Shaping a minibinder against a DUF4496 domain

A surface that mixes exposed hydrocarbon with charged side chains poses two problems: a partner must cover the oily patches without crowding them, and leave polar groups with water or a suitable mate. The target here is the DUF4496 domain-containing protein from Aristophania vespae, and the binder is a helical protein of 90 residues. All structures and binding effects are computed predictions, not experimental findings.

Target sequence: MTRAELIARLINDLPSLPPRQVEAAFQKIMDIIAQNLADGNRVELRGFGSFGLRGHSAHEGRNPKTGAKVTVEQKKVPYFRAGKKLKKVVDQLHKDT

Starting binder: MTEAEFRGLSREERRRVVFRELMPEMARKASRMSAAELLLMLKNMARQIAESKADQMSEEERELHLRLSEAITDERILEAARRAEERRRQ

Structure prediction before any mutation:
Amino acid sequence: MTRAELIARLINDLPSLPPRQVEAAFQKIMDIIAQNLADGNRVELRGFGSFGLRGHSAHEGRNPKTGAKVTVEQKKVPYFRAGKKLKKVVDQLHKDT
Amino acid sequence: MTEAEFRGLSREERRRVVFRELMPEMARKASRMSAAELLLMLKNMARQIAESKADQMSEEERELHLRLSEAITDERILEAARRAEERRRQ
Repeated sequence: MTRAELIARLINDLPSLPPRQVEAAFQKIMDIIAQNLADGNRVELRGFGSFGLRGHSAHEGRNPKTGAKVTVEQKKVPYFRAGKKLKKVVDQLHKDT
Repeated sequence: MTEAEFRGLSREERRRVVFRELMPEMARKASRMSAAELLLMLKNMARQIAESKADQMSEEERELHLRLSEAITDERILEAARRAEERRRQ
């Protein structure tokens, strides 16, 4: 799923709101999360998941053809971990229908 | 980009770098969610961010986020789940 497809899905599922407002709200949510992660903080959504940065350590690799050393640079990447309650709540609702 | 290069960026530049990497991660995770799961997640993101990060948004933005959360009702989540089930049964 692309970013554009995600936003389009949200717009279709929220017909009571103007599409520009749905897009703006989602954009702002993601901007706030990104700023908090960039500031070195985690963002926790109680019961539903969390956002953080995880590290990839610098390490040495080898060119498999020549055996020459190469260095892979250390970096931090954002991740989102969905909480167990998200799936459990939806599964419960699904069973009741 | 190295850790040193990242720390040398301005606060806004660091946000943009993180945002650029965060969006694909979010889209990837969302593609593995049911429609109902995605709506429930968005409802809680909008509400909890508006509550806990109010100082990082305007009052108008906060109100919009609360309206977004309220628009995602249990009935709408259940309808999304029912529609997805019908499509799988064909």

Each trial makes several replacements in the parent sequence, the best design so far, so individual causes can only be inferred.

Trial 1 makes Met26Leu, Ala36Val and Leu39Tyr. The old residues touch, respectively, target Met30 and Phe51, Val90, and Asp13. Given these replacements, the model expects diminished binding, and the parent sequence stays. Binder Tyr39 adds a hydrogen bond to target Asp13, but Leu26 trades target Phe51 for Phe26, and packing elsewhere loosens, which may outweigh the bond.

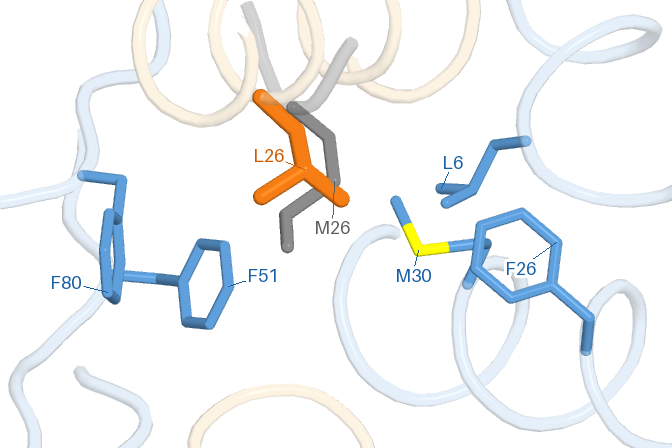
Met26Leu near target Phe26, Met30 and Phe51, with the old side chain gray, the new one orange and target residues blue. Each close-up shows one of several predicted models, with close polar atoms joined by dashes; a bond that most other predictions lack is treated as absent in the text.

Trial 2 makes Phe19Tyr, Ser31Ile and Gln48Ile. Binder Phe19 lies across target Gln27, Met30, Asp31 and Ala34, while Ser31 touches target Met1 and Gln48 hydrogen-bonds to the target's Arg46 backbone. What follows is a severe predicted impairment, and the set is dropped. No reliable complex emerges, leaving the cause open, although isoleucine's side chain cannot make glutamine's bond.

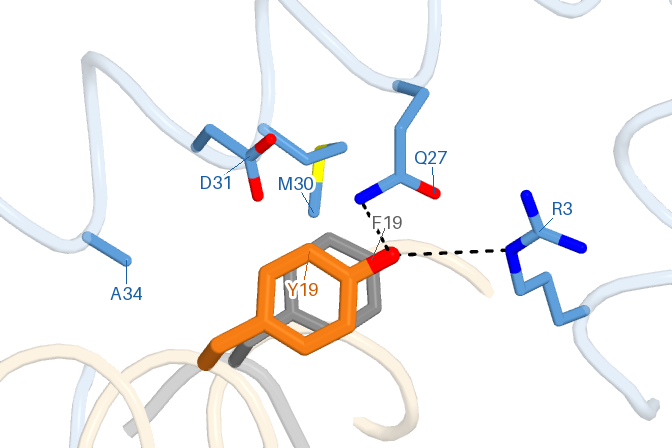
Phe19Tyr among target Gln27, Met30, Asp31 and Ala34.

Trial 3 makes Ala30Tyr, Ile77Val and Arg88Ser. Binder Ala30 touches target Leu6, Ile77 touches target Leu93, and Arg88 has no lasting partner. With these, predicted binding weakens, so none is kept. Tyr30 reaches target Phe26 as well, but the shorter Val77 lets go of Leu93, a plausible cost in buried surface.

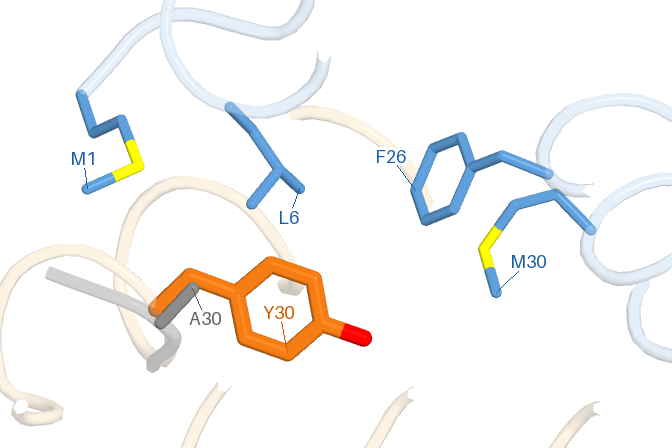
Ala30Tyr beside target Leu6 and Phe26.

Trial 4 makes Ala27Glu, where the alanine grazes the target's N-terminus, and Asn44Ala, where the asparagine rests on target Phe48. The pair seems to hurt modelled binding badly and is rejected. Binder Glu27 forms a salt bridge with target Arg3, but Ala44 hardly reaches Phe48, and binder Lys29 loses its bond to the target's Phe80 backbone. These changes do not readily explain so large a drop.

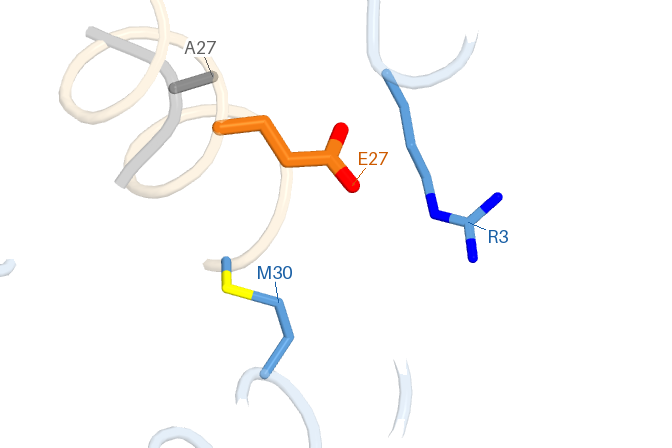
Ala27Glu near target Arg3 and Met30, with the old binder laid onto the new pose.

Trial 5 makes Ala30Tyr, Leu40Val and Leu68Val. The old residues touch target Leu6; Phe48, Leu86 and Val89; and Leu17, respectively. Predicted binding is about equal to that of the parent sequence, which stays. Tyr30 adds target Met1 and Phe26, Val40 gives up Leu86, and Val68 retains Leu17. Gains and losses may cancel.

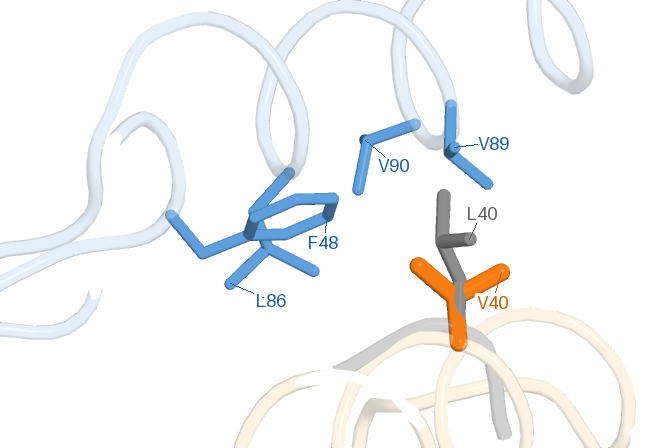
Leu40Val among target Phe48, Leu86 and Val89.

Trial 6 makes Leu38Asp and His65Tyr. Binder Leu38 sits against target Leu6, Arg9 and Leu10, and His65 against target Ala25, Lys28 and Ile29, bonding to the Ala25 backbone. The prediction classes this variant as strongly affinity-reducing, and it is discarded. No dependable pose is found. Burying a carboxylate among leucines is a likely penalty, though the tyrosine may contribute.

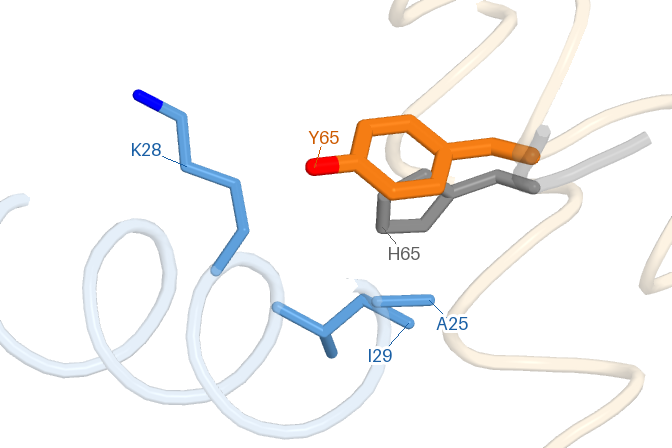
His65Tyr beside target Ala25, Lys28 and Ile29.

Trial 7 makes Leu22Ile, Leu40Tyr and Glu61Trp. Binder Leu22 nestles among target Met30, Ile33, Ala34, Phe51 and Pro78; Leu40 covers target Phe48, Leu86 and Val89; Glu61 pairs with target Lys28. The model expects diminished binding, and the parent sequence stands. The binder shifts: Ile22 moves toward target Tyr79 and Phe80, Tyr40 leaves Phe48, and salt bridges to target Lys28 and Asp39 vanish. The new shapes probably disturb the overall fit.

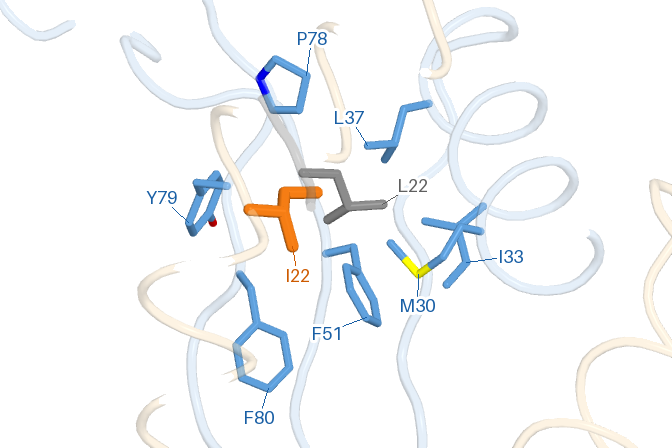
Leu22Ile among target Met30, Phe51, Pro78, Tyr79 and Phe80.

Trial 8 makes Lys29Arg, Leu40Gly and Leu64Pro. Binder Lys29 bonds to the target's Phe80 backbone, Leu40 covers the Phe48 patch, and Leu64 touches target Gln21 and Ala25. Predicted binding is heavily impaired, and the set is dropped. Arg29 preserves the bond, but Gly40 and Pro64 lose nearly all contact. Both also tend to destabilize helices, which probably compounds the loss.

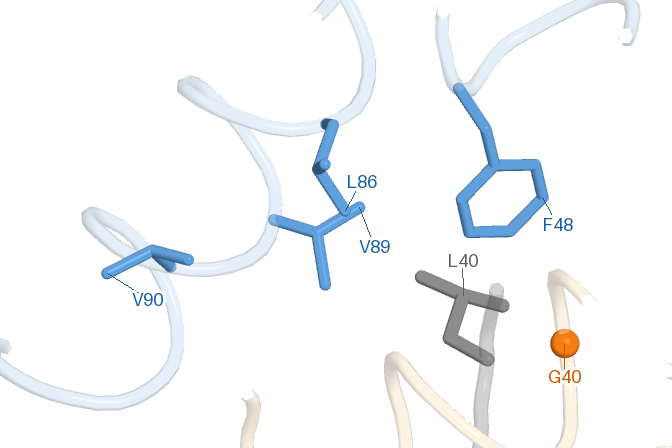
Leu40Gly facing target Phe48, Leu86 and Val89.

Trial 9 makes Leu42Phe, Gln48Glu and His65Phe. Binder Leu42 touches only target Leu10, Gln48 meets target Leu45 and Arg46, and His65 lies on target Ala25, Lys28 and Ile29. With these, predicted binding improves, and the variant becomes the parent sequence. Phe42 spans target Leu10, Leu14, Val22 and Phe26, apparently filling spare hydrophobic space. Glu48 forms a salt bridge with Arg46, and Phe65 keeps histidine's packing without its hydrogen bond. Any of the three may contribute.

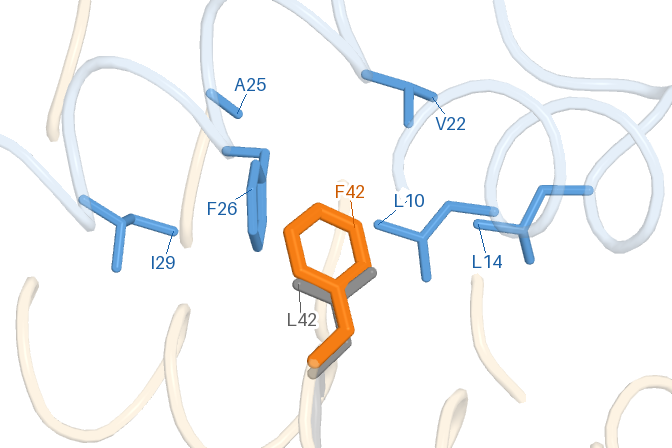
Leu42Phe among target Leu10, Leu14, Val22 and Phe26.

Trial 10 makes Glu12Ala, Ile72Gly and Leu78Phe. The old residues graze target Gln35, touch Leu14, and cover Leu93 and Thr97, respectively. The set seems to hurt predicted binding greatly and is rejected. Ala12 and Gly72 have no steady partners, and Phe78 meets target Asp96 instead. Uncovering two target leucines is the likely cost.

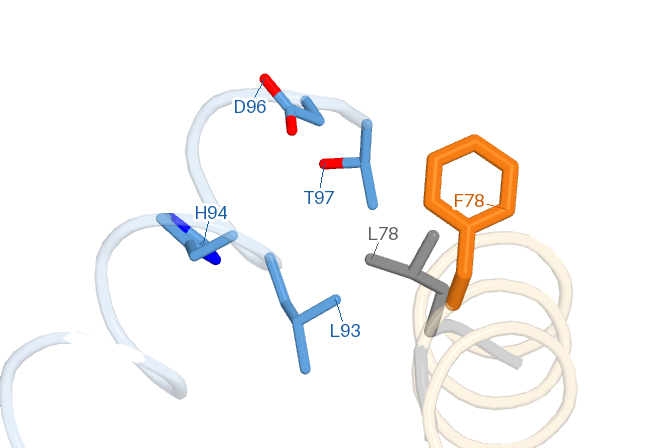
Leu78Phe near target Leu93, Asp96 and Thr97.

Trial 11 makes Val18Ile, Met26Val and Ala27Glu. Binder Val18 touches target Ala34, Leu37, Ala38 and Pro78; Met26 touches target Met30, Phe51 and Phe80; Ala27 skims the target's N-terminus. Predicted binding surpasses that of the parent sequence, and all three carry forward. Ile18 holds the same patch with more hydrocarbon, while Val26 largely withdraws. Glu27 lies along the target's first three residues and bonds to the Arg3 backbone, and the binder's N-terminus gains a backbone bond to target Lys75. Trial 4 also includes Ala27Glu, so its value probably depends on context.

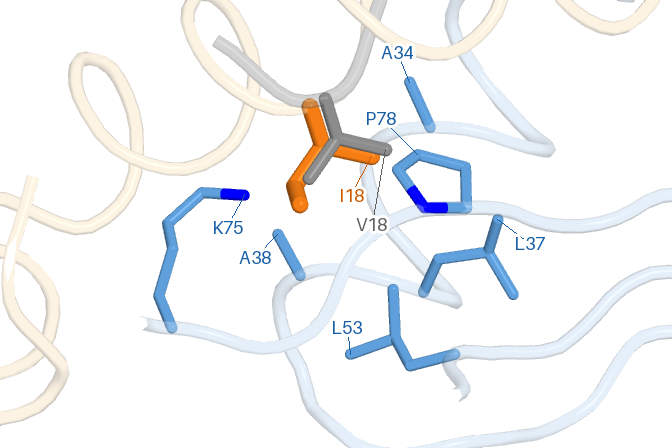
Val18Ile among target Ala34, Leu37, Ala38 and Pro78.

Trial 12 makes Ala30Leu, Met41Phe and Lys53Ile. Binder Ala30 touches target Leu6, Met41 touches target Phe80 and Leu86, and Lys53 lies on target Ile32 while bonding to Asn36. The variant is predicted to be strongly affinity-reducing and is discarded. Leu30 adds target Met30, but Phe41 turns to target Leu45 and Phe51, and Ile53 loses the bond. The binder's N-terminus also releases target Lys75. A rigid ring may fit poorly where methionine can bend.

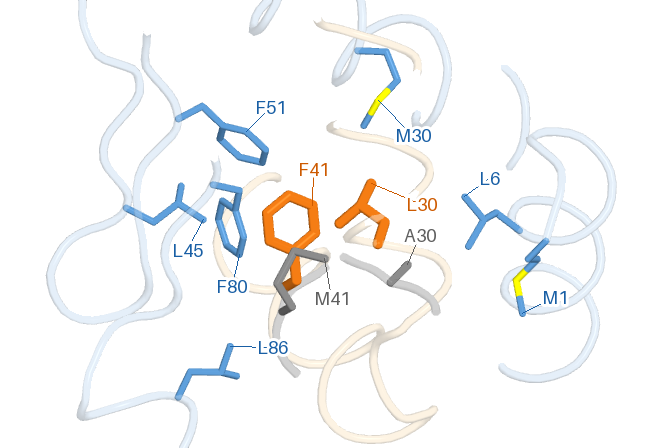
Met41Phe and Ala30Leu with target Leu6, Met30, Leu45, Phe51, Phe80 and Leu86.

Trial 13 makes Ala30Leu, at the contact with target Leu6, and Ser34Pro, in a binder loop without a steady partner there. The model expects diminished binding, so the parent sequence stays. Leu30 adds target Phe80 and a backbone bond to Arg9, which Pro34 brushes, but the N-terminal hold on target Lys75 is lost again. Local gains may come at the expense of distant contacts.

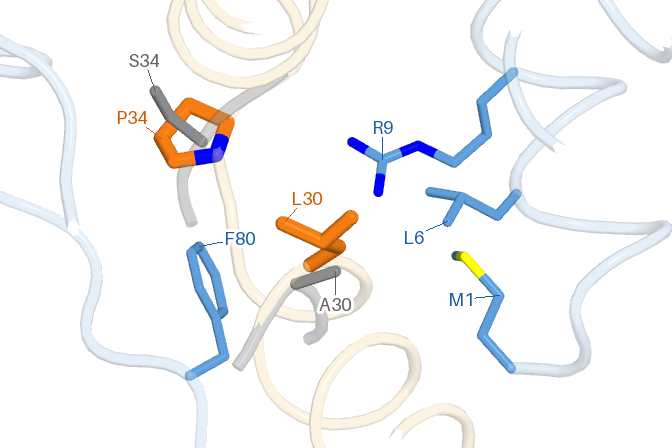
Ala30Leu and Ser34Pro near target Leu6, Arg9 and Phe80.

Trial 14 makes Leu22Trp, Glu27Ala and Leu68Pro. Binder Leu22 touches target Ile33, Ala34, Phe51 and Pro78, Glu27 holds the target's N-terminus, and Leu68 now only skims target Leu14, Leu17 and Ala25. A large predicted impairment follows, and the set is dropped. The pose moves, Trp22 touches only target Met30 and Phe51, Ala27 loses the backbone bond, and Pro68 meets target Lys28. Both replacements tried at position 22 accompany a shift, suggesting a shape-sensitive pocket.

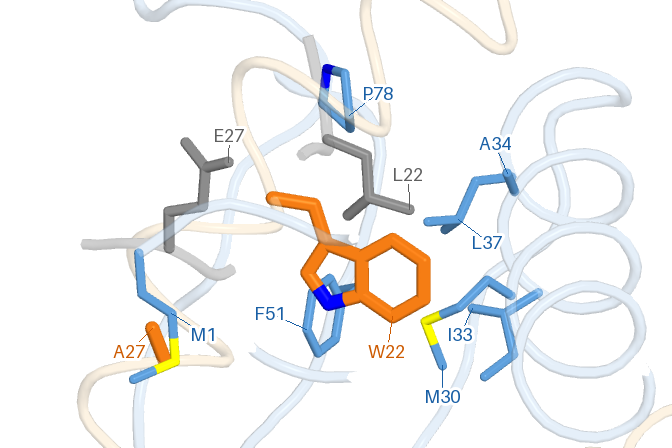
Leu22Trp and Glu27Ala with target Met1, Met30, Phe51 and Pro78.

Trial 15 makes Phe6Leu, Glu25Gly and Asp74Tyr. Binder Phe6 touches target Ala38 and Lys75, Glu25 lies on target Tyr79 and Phe80 and bonds to the latter's backbone, and Asp74 touches target Leu93. With these, predicted binding weakens sharply, and none is kept. No new residue holds a steady contact, so three separate losses probably add up.

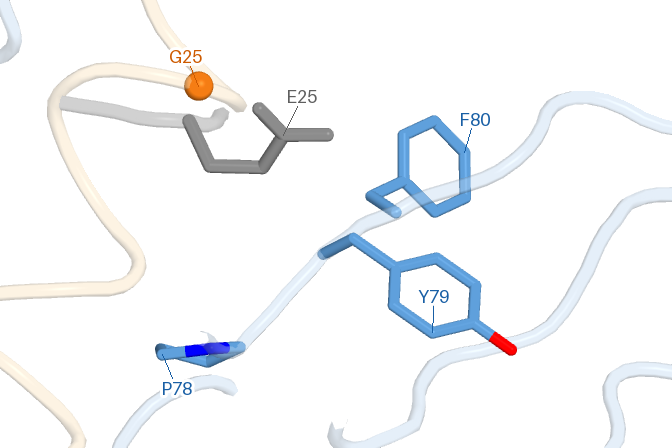
Glu25Gly beside target Pro78, Tyr79 and Phe80.

Trial 16 makes Lys29Glu and Asn44Ala. Binder Lys29 touches target Phe80 and bonds to its backbone, and Asn44 rests on target Phe48. The pair seems to help modelled binding, giving a new parent sequence. Both residues keep their packing, although positions 25 and 29 lose their bonds to Phe80. The contacts leave the gain unexplained; alanine may favor the helix and avoid burying an amide, though trial 4 shows that it guarantees nothing.

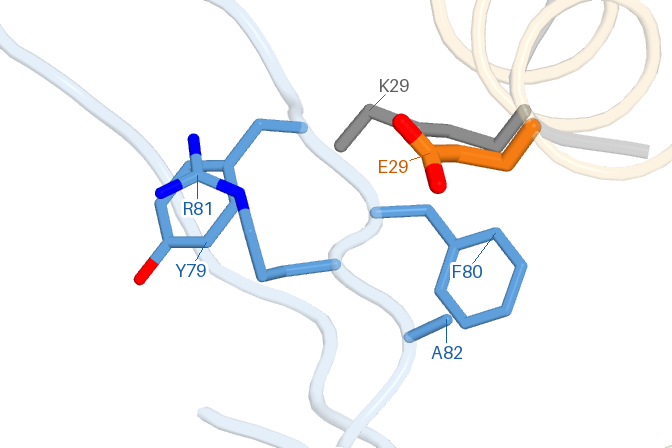
Lys29Glu near target Tyr79, Phe80 and Arg81.

Trial 17 makes Met23Tyr, Glu25Gln and Leu64Gln. Binder Met23 touches target Arg3, Phe26 and Met30, Glu25 now only grazes target Pro78 through Phe80, and Leu64 touches target Gln21 and Ala25. Predicted binding falls far below that of the parent sequence, which stays. Tyr23 keeps the same neighbors and Gln25 bonds to the target's Pro78 backbone, but Gln64 disengages. Lost packing there and at the binder's N-terminus may be responsible.

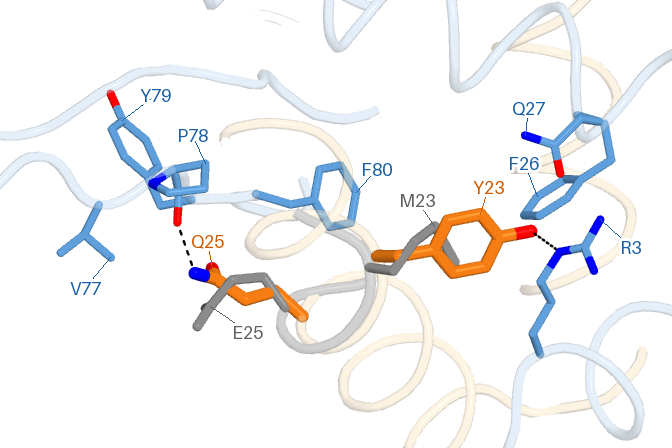
Met23Tyr and Glu25Gln with target Arg3, Phe26, Pro78 and Tyr79.

Trial 18 makes Arg11Asn and Met23Tyr. Binder Arg11 lies on target Gln35 and forms a salt bridge with Asp39, while Met23 touches target Arg3, Phe26 and Met30. The prediction is strongly affinity-reducing, and the pair is rejected. Asn11 hydrogen-bonds to both of arginine's partners but lacks its charge. Tyr23 again keeps its neighbors, so any harm from its bulk is not evident in those contacts.

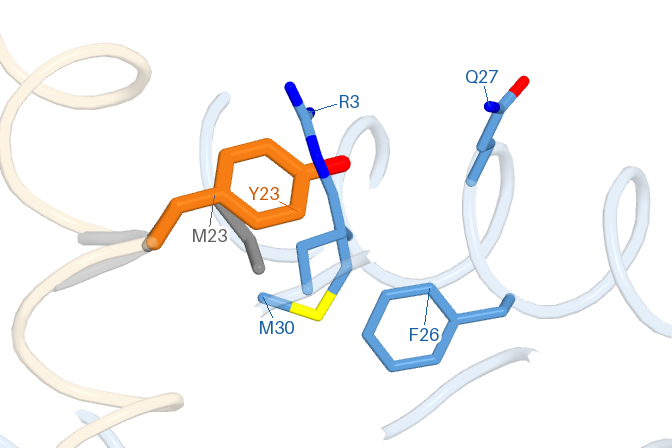
Met23Tyr among target Arg3, Phe26 and Met30.

Trial 19 makes Arg11Tyr, Glu25Asn and Leu78Lys. Binder Arg11 pairs with target Asp39, Glu25 skims the strand around target Tyr79, and Leu78 covers target Leu93, His94 and Thr97. The model expects greatly diminished binding, and the parent sequence stands. Tyr11 and Asn25 bond to the target backbone at Gln35 and Phe80, but the salt bridge disappears and Lys78 retains only Leu93. As in trial 18, neutral hydrogen bonds seem a poor substitute for the charge pair.

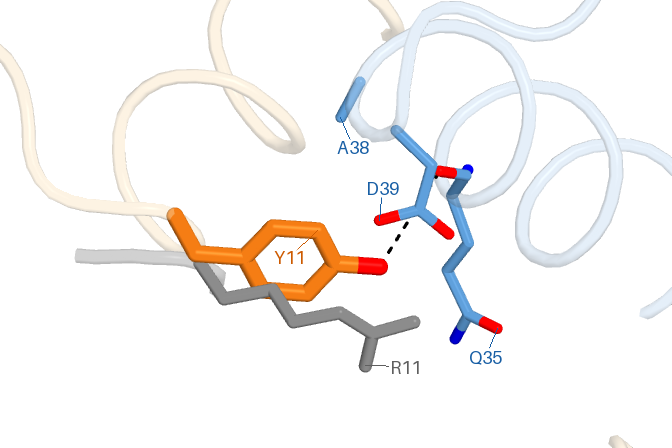
Arg11Tyr beside target Gln35, Ala38 and Asp39.

The best design comes from trial 16 and carries Val18Ile, Met26Val, Ala27Glu, Lys29Glu, Leu42Phe, Asn44Ala, Gln48Glu and His65Phe. Its interface is confidently modelled, and it is predicted to bind far better than the starting binder.

Final binder: MTEAEFRGLSREERRRVIFRELMPEVEREASRMSAAELLLMFKAMAREIAESKADQMSEEERELFLRLSEAITDERILEAARRAEERRRQ

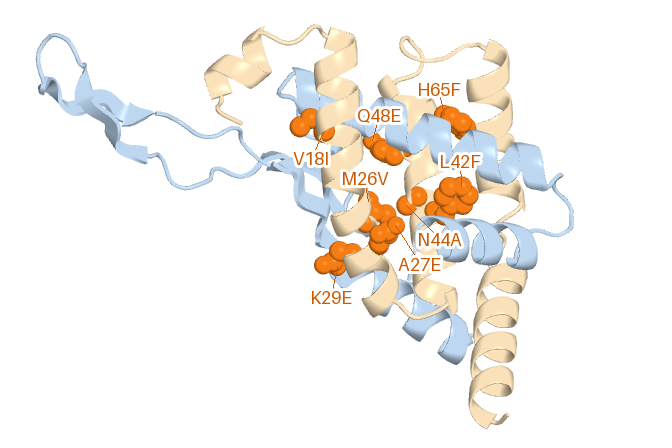
The final complex, with the target pale blue, the binder pale orange and side chains that differ from the start as orange spheres.

For this target, the predictions favor broad, closely fitted hydrophobic cover. Binder Ile18 and Leu22 suit the patch around target Leu37 and Pro78, and Leu40 and Met41 suit the one around target Phe48 and Leu86. Phenylalanines fit at binder position 42, against target Leu10 and Phe26, and at 65, against target Ala25 and Ile29. Binder Phe19, Met23, Leu38, Leu64, Ile72, Ile77 and Leu78 extend the cover, while small residues suffice at 26, 30 and 44.

Among polar contacts, they favor binder Arg11 opposite target Asp39, Glu48 opposite Arg46, Glu61 opposite Lys28, Lys53 beside Asn36, and Glu27 at the target's N-terminus. They disfavor variants that put glycine or proline in contact helices, charge at hydrophobic positions, or bulky rings at binder positions 22, 23 and 41. Since replacements always come in groups, these are inferences, and a new contact appears worthwhile only if the rest of the interface holds.